Side-chain changes in a nanobody designed against a Bacteroidota mRNA interferase

The target was an mRNA interferase from Bacteroidota, or possibly one domain of it.

Target sequence: MVTKPFEIYLANLNQKKGHEVGKTRPVVVVHSQLIEGLLTTSMICPITTQLSSATLLRVHIPFQDAATTGLSGPSDVIVDQIRSIDNQRLIKKLGELPSAQAEQLQKNLQTILAV

The site combined strand residues of the target, including Leu10, Thr24 to Pro26, Ile91, Lys92 and Leu94, with loop residues such as Thr49 and Gly70 to Pro74. The binder was a 126-residue nanobody (VHH). Residues are numbered sequentially along each chain, without an antibody numbering scheme.

Starting nanobody: QVQLQESGGGLVQAGGSLRLSCAASERTDDIASMGWFRQGPGKEREFAAAIRWKSGSTYYADSVKGRFTISRDNDKNTVYLQMNSLKPDDTAVYYCAAALYEGDNFAFPENYVVYWGQGTQVTVSS

Predicted structure:
């Protein structure tokens, strides 16, 4: 399995600890295309329907993009819960993040990671 | 791997009733909701009914509201579709479906379905 940047998958995030986001839910792939096919893991950010006004830690995905994203309603990418997961946790591709939100996600990640 | 097994399909006259069953083989703790889609002759597959597994909340397509009732038996990992007042337009292959994710306020979208049954034919004669 080869994941590409900004693809959206349904993923099993069970066995969480503390305030980590868990359960089966959508995730967006955030690793560089330069490492496609090199790893058996993917770097992802979880997606939630619990919307927030926090602009740095969230990237909003409006419902009007549902044909592209495969999401059934308005959602937020949870930027600060970036993590690496085994590709075996990926269940099904739902779609892709639109370019505007992908650009915003890259900017937010760069800021949070101080790069 | 979850397998879904439908039963209860068949031939019925207009105005009649049928009850479909769908049993899940295992690992139902991952299932968020279950439901039914149907595909009539020459038509695209369409949503019919769904039930949220934990809450028991139900959702119906407008074309079946008031005539179809979805229910569940958590102990048997089974959902049922009671179909009353059947019409020739209800003729279709009925597919049981299970989704592993549901949003806060959404119906049972086909894109979230992970497990499909093989389908059972329902034929309503005039």
């Amino acid at each position: 399995m080869v994941t590409k940047p900004f693809e959206i998958y349904l993923a099993n995030l069970n066995q969480k600890k503390g305030h980590e986001v868990g359960k089966t839910r959508p995730v967006v792939v955030v690793h560089s295309q330069l490492i496609e096919g090199l790893l058996t893991t993917s770097m992802i950010c979880p997606i939630t329907t619990q919307l927030s006004s926090a602009t740095l830690l969230r990237v909003h995905i409006p419902f009007q993009d549902a044909a592209t994203t495969g999401l059934s309603g308005p959602s937020d990418v949870i930027v600060d819960q970036i993590r690496s997961i085994d590709n075996q946790r990926l269940i099904k591709k739902l779609g892709e993040l639109p370019s505007a939100q992908a650009e915003q996600l890259q900017k937010n990640l760069q800021t949070i990671l101080a790069v | 791997q979850v397998q879904l097994q439908e039963s209860g399909g068949g031939l019925v006259q207009a105005g009649g009733s049928l009850r479909l069953s769908c049993a899940a083989s295992e690992r139902t703790d991952d299932i968020a909701s279950m439901g039914w889609f149907r595909q009539g002759p020459g038509k695209e597959r369409e949503f019919a009914a769904a039930i949220r597994w934990k809450s028991g909340s139900t959702y119906y397509a407008d074309s079946v509201k008031g005539r179809f009732t979805i229910s569940r038996d958590n102990d048997k990992n089974t959902v049922y579709l009671q179909m009353n007042s059947l019409k020739p337009d209800d003729t279709a292959v009925y597919y049981c479906a299970a989704a592993l994710y549901e949003g806060d306020n959404f119906a049972f979208p086909e894109n979230y379905v992970v497990y499909w049954g093989q389908g059972t034919q329902v034929t309503v004669s005039s």

The starting design, which served as the first lead, engaged the site through its third complementarity-determining region (CDR3). Every change was made in the nanobody. All structures and binding outcomes described here were predicted by computation, and none was measured.

Design 1. Tyr112 in CDR3, which lay against target Leu71, Ser72 and Leu94 and hydrogen-bonded to the Ser72 backbone, was changed to Phe. The change was predicted to be severely damaging and was dropped. The nanobody could no longer be placed on the target with confidence. Phe keeps the ring and lacks only the hydroxyl, which suggests that a hydrogen bond from that group helped anchor the loop.

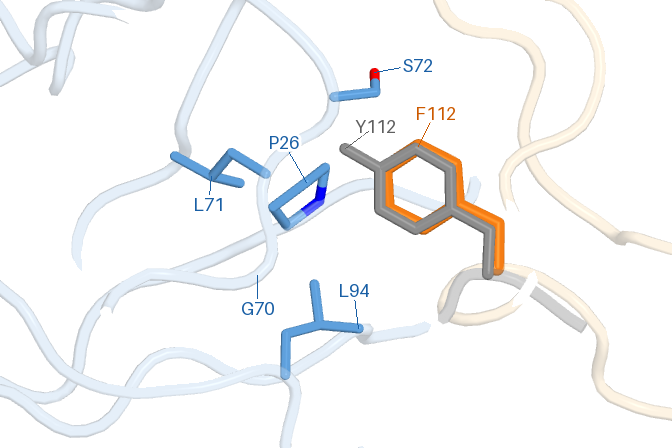
Tyr112 to Phe near target Leu71, Ser72 and Leu94, with the old side chain in gray, the new one in orange and target residues in blue. Only one of the repeated predictions is pictured each time, with dashes for its possible hydrogen bonds; the discussion ignores those that don't recur across predictions.

Design 2. Phe106, a CDR3 residue without a consistent partner on the target, was changed to Leu. The design scored about level with the current lead and was not adopted. Leu106 also made no lasting contact, and binder Tyr112 lost its packing against target Leu71. The aromatic ring at 106 apparently contributed little.

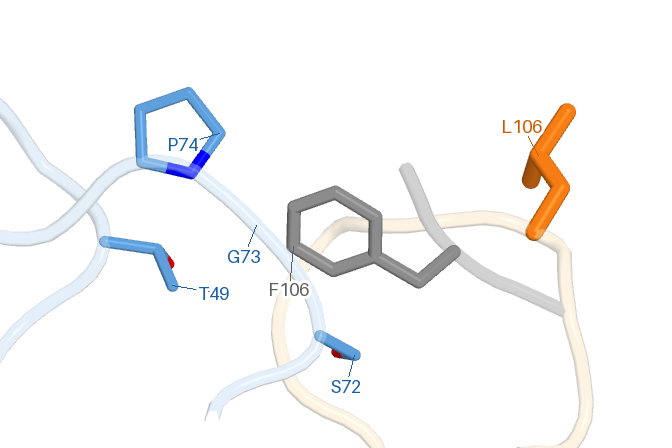
Phe106 to Leu, shown with target Thr49 and Ser72 to Pro74.

Design 3. Asn105 to Tyr was combined with Phe106 to Asn; neither original residue touched the target consistently. The modelled interaction got stronger, and the design became the current lead. Tyr105 rested against target Thr49, Gly73 and Pro74 and hydrogen-bonded to the Pro74 backbone, while Asn106 found no partner. Glycine and proline offer a surface that suits a flat ring, so Tyr105 may have helped, but the two changes were not tested separately.

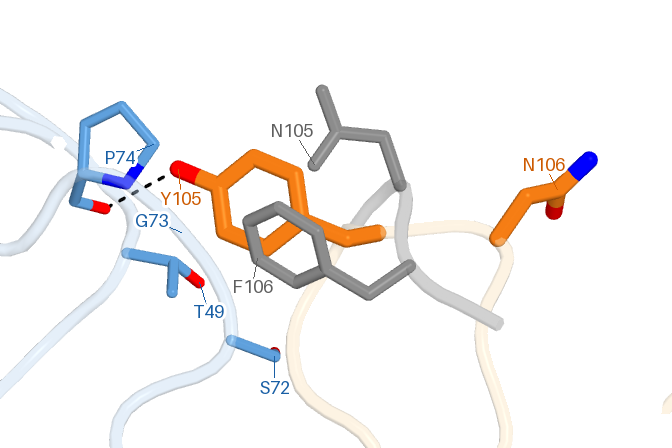
Asn105 to Tyr and Phe106 to Asn, with target Thr49, Ser72, Gly73 and Pro74.

Design 4. Asp30 to Leu in CDR1 was paired with Tyr105 to His. Asp30 had only grazed target Asn14, whereas Tyr105 had covered target Thr49, Gly73 and Pro74. This design scored far below the current lead and was discarded. Leu30 made no stable contact, and His105 sat against target Ser72 and Gly73 without the bond to Pro74. The smaller ring probably could not span the same patch, although the CDR1 change may also have contributed.

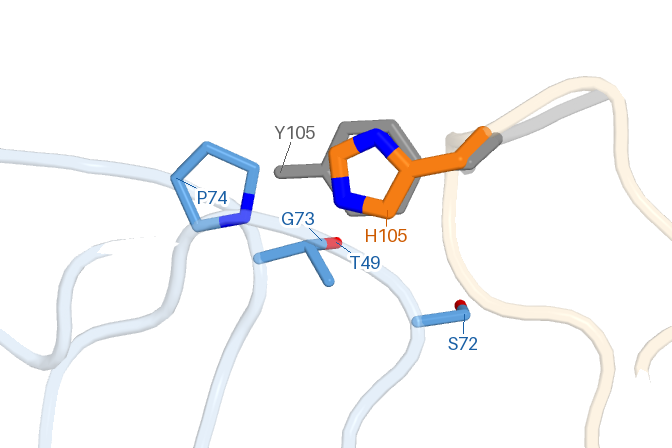
Tyr105 to His beside target Thr49, Ser72, Gly73 and Pro74.

Design 5. Tyr112 was changed to Asp. In the current lead it contacted target Leu71, Ser72 and Leu94 and hydrogen-bonded to both the backbone and side chain of Ser72. The result was a much poorer predicted binder, and Tyr was retained. No reliable binding arrangement emerged, plausibly because a short, charged side chain cannot cover the leucines and is costly to bury beside them.

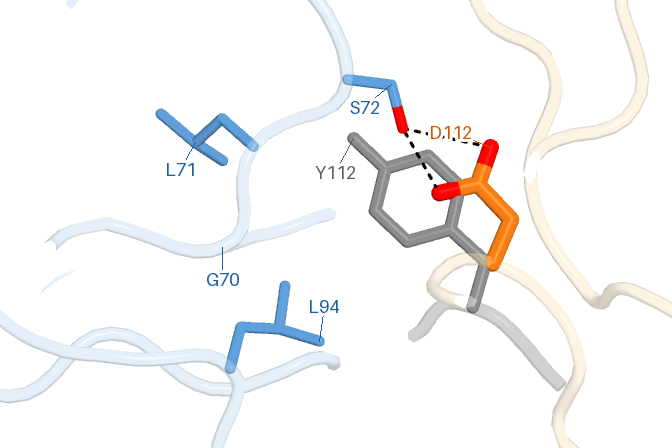
Tyr112 to Asp among target Gly70, Leu71, Ser72 and Leu94.

Design 6. Tyr105 to Asp and Pro109 to Leu were made together in CDR3. The tyrosine had lain across target Thr49, Gly73 and Pro74, and the proline against target Ser72. The modelled interaction got much weaker, so neither change was kept. Leu109 still met Ser72, but Asp105 only brushed that residue and made none of the tyrosine's contacts. This pointed toward position 105, without excluding a cost from the leucine.

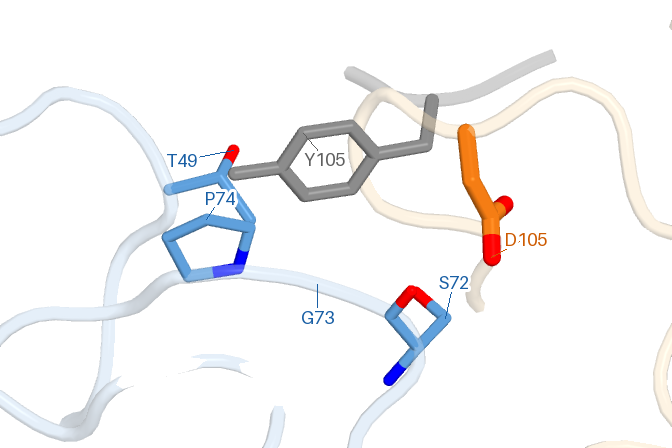
Tyr105 to Asp, shown with target Thr49 and Ser72 to Pro74.

Design 7. Asn111 in CDR3 was changed to Asp. It had hydrogen-bonded to the backbone of target Gly70 and Leu94, leaned on Leu94, and bonded through its own backbone to target Lys92. The design scored far below the current lead and was rejected. Its position on the target was uncertain. Asp resembles Asn in shape, but its charged side chain cannot donate hydrogen bonds and would probably be repelled by backbone carbonyl oxygens.

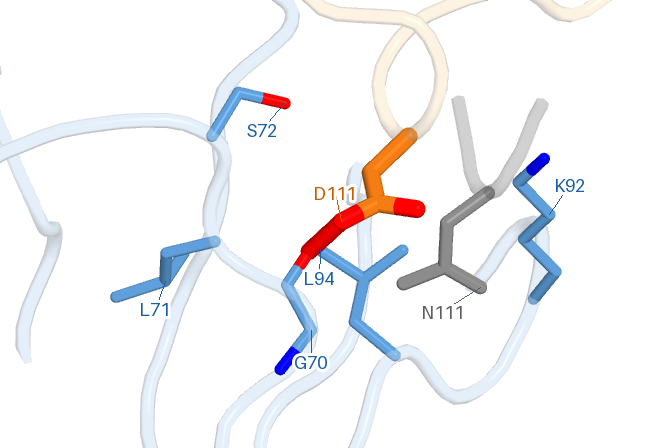
Asn111 to Asp near target Gly70, Lys92 and Leu94.

Design 8. Tyr112 to Thr replaced the residue bonded to target Ser72 and lodged against Leu71 and Leu94. It was predicted to be highly damaging, and the current lead stood. The prediction gave no dependable complex. Thr carries a hydroxyl, but close to the main chain, so it presumably supplied neither the reach nor the packing surface of Tyr.

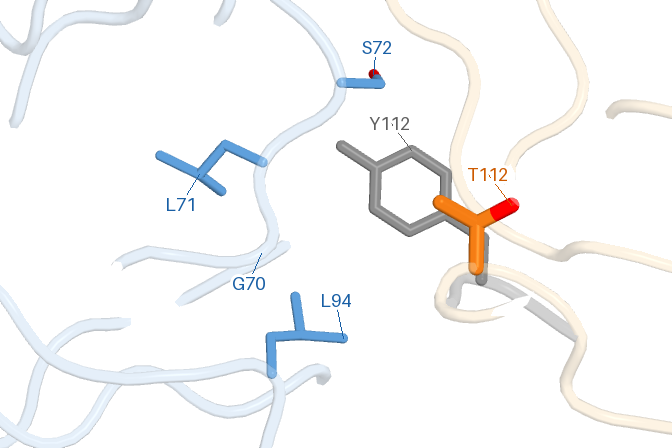
Tyr112 to Thr with target Gly70, Leu71, Ser72 and Leu94.

Design 9. Leu100 to Tyr, early in CDR3, accompanied Tyr112 to Ile. Leu100 had lightly touched target Thr24 and Ile91, while Tyr112 had engaged target Leu71, Ser72 and Leu94. The pair gave a far poorer predicted binder and was set aside. With no trustworthy placement, the new contacts could not be read. Ile offers neither ring nor hydroxyl, which could suffice to explain the loss given the earlier changes at 112; the effect of Tyr100 remained unknown.

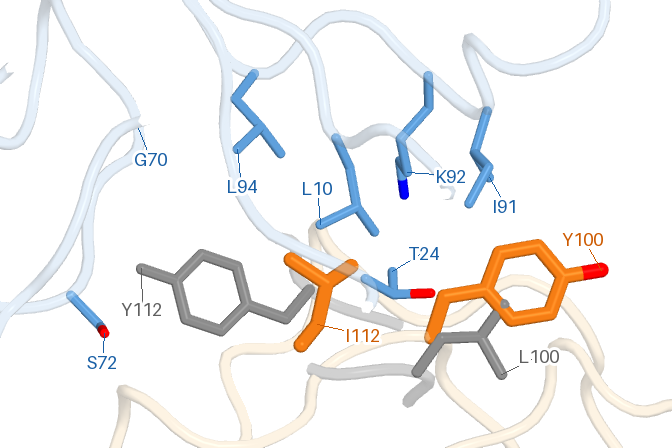
Leu100 to Tyr and Tyr112 to Ile, with target Thr24, Ser72, Ile91 and Leu94.

Design 10. Tyr101, the CDR3 residue resting on target Leu10, Thr24, Arg25 and Pro26, was changed to Arg. The modelled interaction became far weaker, and the change was dropped. The nanobody had no well-defined position on the target. A likely reason is that Arg brought a positive charge close to Arg25 while removing a ring suited to the nonpolar Leu10 and Pro26.

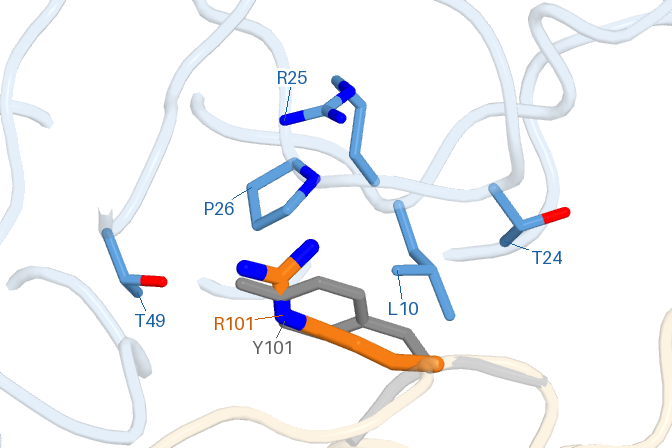
Tyr101 to Arg beside target Leu10, Thr24, Arg25 and Pro26.

Design 11. Tyr101 to Gly removed the side chain from the same patch of target Leu10 and Thr24 to Pro26. The design scored below the current lead and was not kept. Gly101 only skimmed Thr24. Binder Asp30 gained hydrogen bonds to target Asn14 and Thr24, but binder Asp104 lost its hold on target Thr49, and binder Tyr105 came off target Gly73. The penalty was smaller than with Arg, suggesting that leaving this patch bare cost less than placing a positive charge on it.

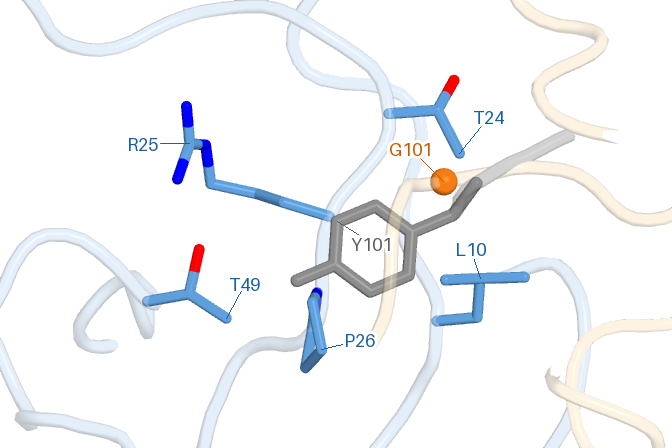
Tyr101 to Gly with target Leu10, Thr24 to Pro26 and Thr49.

Design 12. Gly103 in CDR3, in marginal contact with target Thr49, was changed to Asp. This was predicted to be advantageous, and the design became the current lead. Asp103 hydrogen-bonded to target Ser72, and binder Tyr105 now also met that serine, while binder Asp104 gave up its hydrogen bond and packing with Thr49. A carboxylate is a good acceptor for a serine hydroxyl, and the gains around Ser72 apparently outweighed the loss.

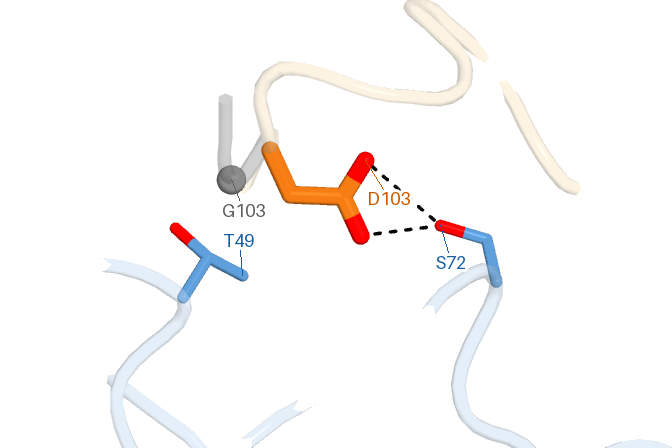
Gly103 to Asp near target Thr49 and Ser72.

Design 13. Asn111, hydrogen-bonded to the backbone of target Gly70 and Leu94, was changed to Val. A poorer predicted binder resulted, so Asn stayed. Val111 lay against both residues and preserved the bond from its own backbone to target Lys92, but its side chain could form no hydrogen bonds. Nonpolar packing seemed a partial substitute for the amide, less disruptive than the charge of Asp.

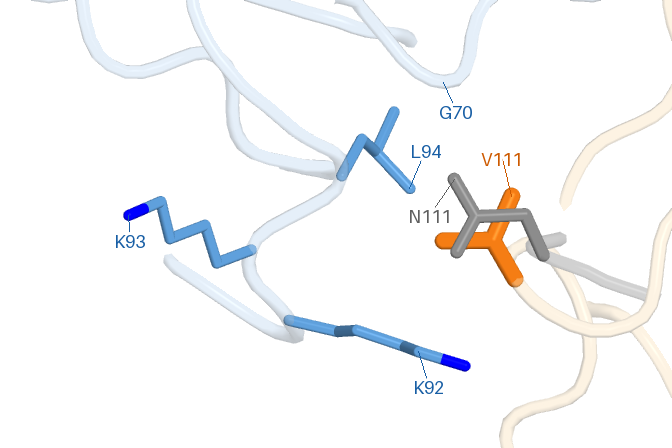
Asn111 to Val with target Gly70 and Lys92 to Leu94.

Design 14. Pro109, which sat against target Ser72, was changed to Tyr. The design scored above the current lead and replaced it. Tyr109 kept the Ser72 contact and extended to target Leu71, and binder Asp103 gained packing against target Thr49. The larger side chain probably covered more of the target loop, although release of the proline's backbone constraint may also have mattered.

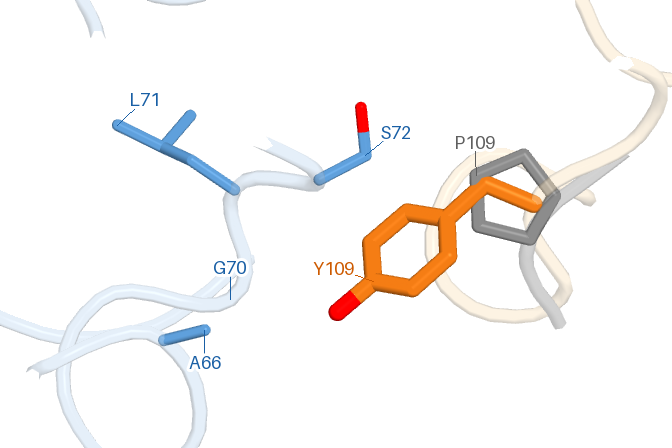
Pro109 to Tyr beside target Ala66, Gly70, Leu71 and Ser72.

Design 15. Tyr105 to Asp was made on its own. The tyrosine now spanned target Thr49 and Ser72 to Pro74 and retained its bond to the Pro74 backbone. The change was predicted to be strongly damaging and was rejected. Asp105 had no persistent contact. New hydrogen bonds from binder Asp30, Asp104 and Tyr112 to target Asn14, Gln50 and Ser72, respectively, did not compensate. This supported the inference that the patch favors a large ring over a short, charged group.

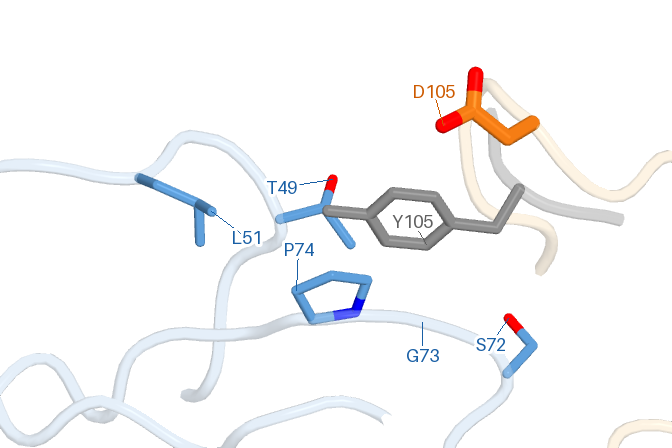
Tyr105 to Asp with target Thr49, Leu51 and Ser72 to Pro74.

Design 16. Tyr109, in contact with target Leu71 and Ser72, was changed to Asp. The modelled interaction got weaker, and the current lead was retained. Asp109 touched Ser72 but not Leu71, and binder Asn111 lost its hydrogen bond to the backbone of target Leu94. A small, charged residue was probably a poor partner for the leucine and may have unsettled the neighboring part of CDR3.

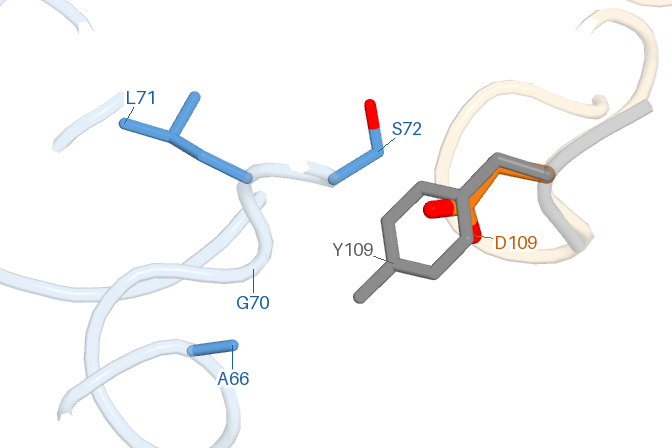
Tyr109 to Asp beside target Ala66, Gly70, Leu71 and Ser72.

Design 14 was the best overall, carrying Gly103 to Asp, Asn105 to Tyr, Phe106 to Asn and Pro109 to Tyr. It was a far better predicted binder than the starting nanobody, and its interface was modelled with confidence.

Final nanobody: QVQLQESGGGLVQAGGSLRLSCAASERTDDIASMGWFRQGPGKEREFAAAIRWKSGSTYYADSVKGRFTISRDNDKNTVYLQMNSLKPDDTAVYYCAAALYEDDYNAFYENYVVYWGQGTQVTVSS

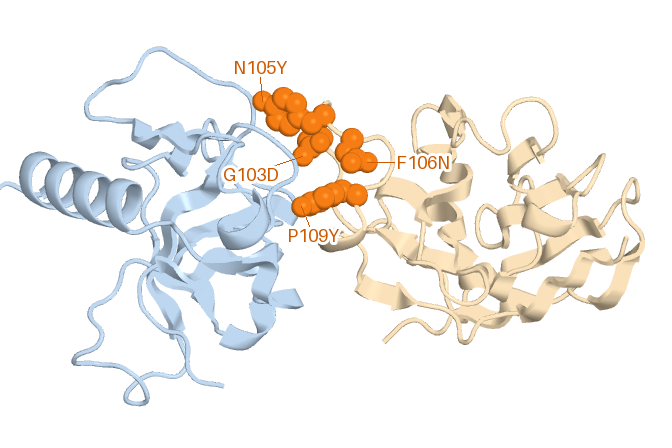
The whole final complex, with the target in pale blue, the binder in pale orange and side chains that differ from the start as orange spheres.

The predictions favored a CDR3 that combined aromatic packing with hydrogen bonds to the target's backbone. Tyrosine was preferred at binder position 101, over target Leu10, Arg25 and Pro26; at 105, across Thr49 and Ser72 to Pro74; and at 109, against Leu71 and Ser72. Position 112 appeared to need both the tyrosine ring, for target Leu71 and Leu94, and its hydroxyl, for Ser72. Smaller polar residues were favored where they had specific partners: Asn111 for the backbone of target Gly70 and Leu94, and Asp103 for target Ser72. Binder Leu100 and Val114 against target Ile91, and the Val113 backbone bonded to target Lys92, completed the interface but were not tested individually. Position 106 made no steady contact.

The predictions disfavored shortening the interface tyrosines, placing a positive charge at 101, and giving up the hydrogen-bond donor at 111. Negative charge depended on location: Asp was predicted to be advantageous at 103, but damaging at 105, 109, 111 and 112.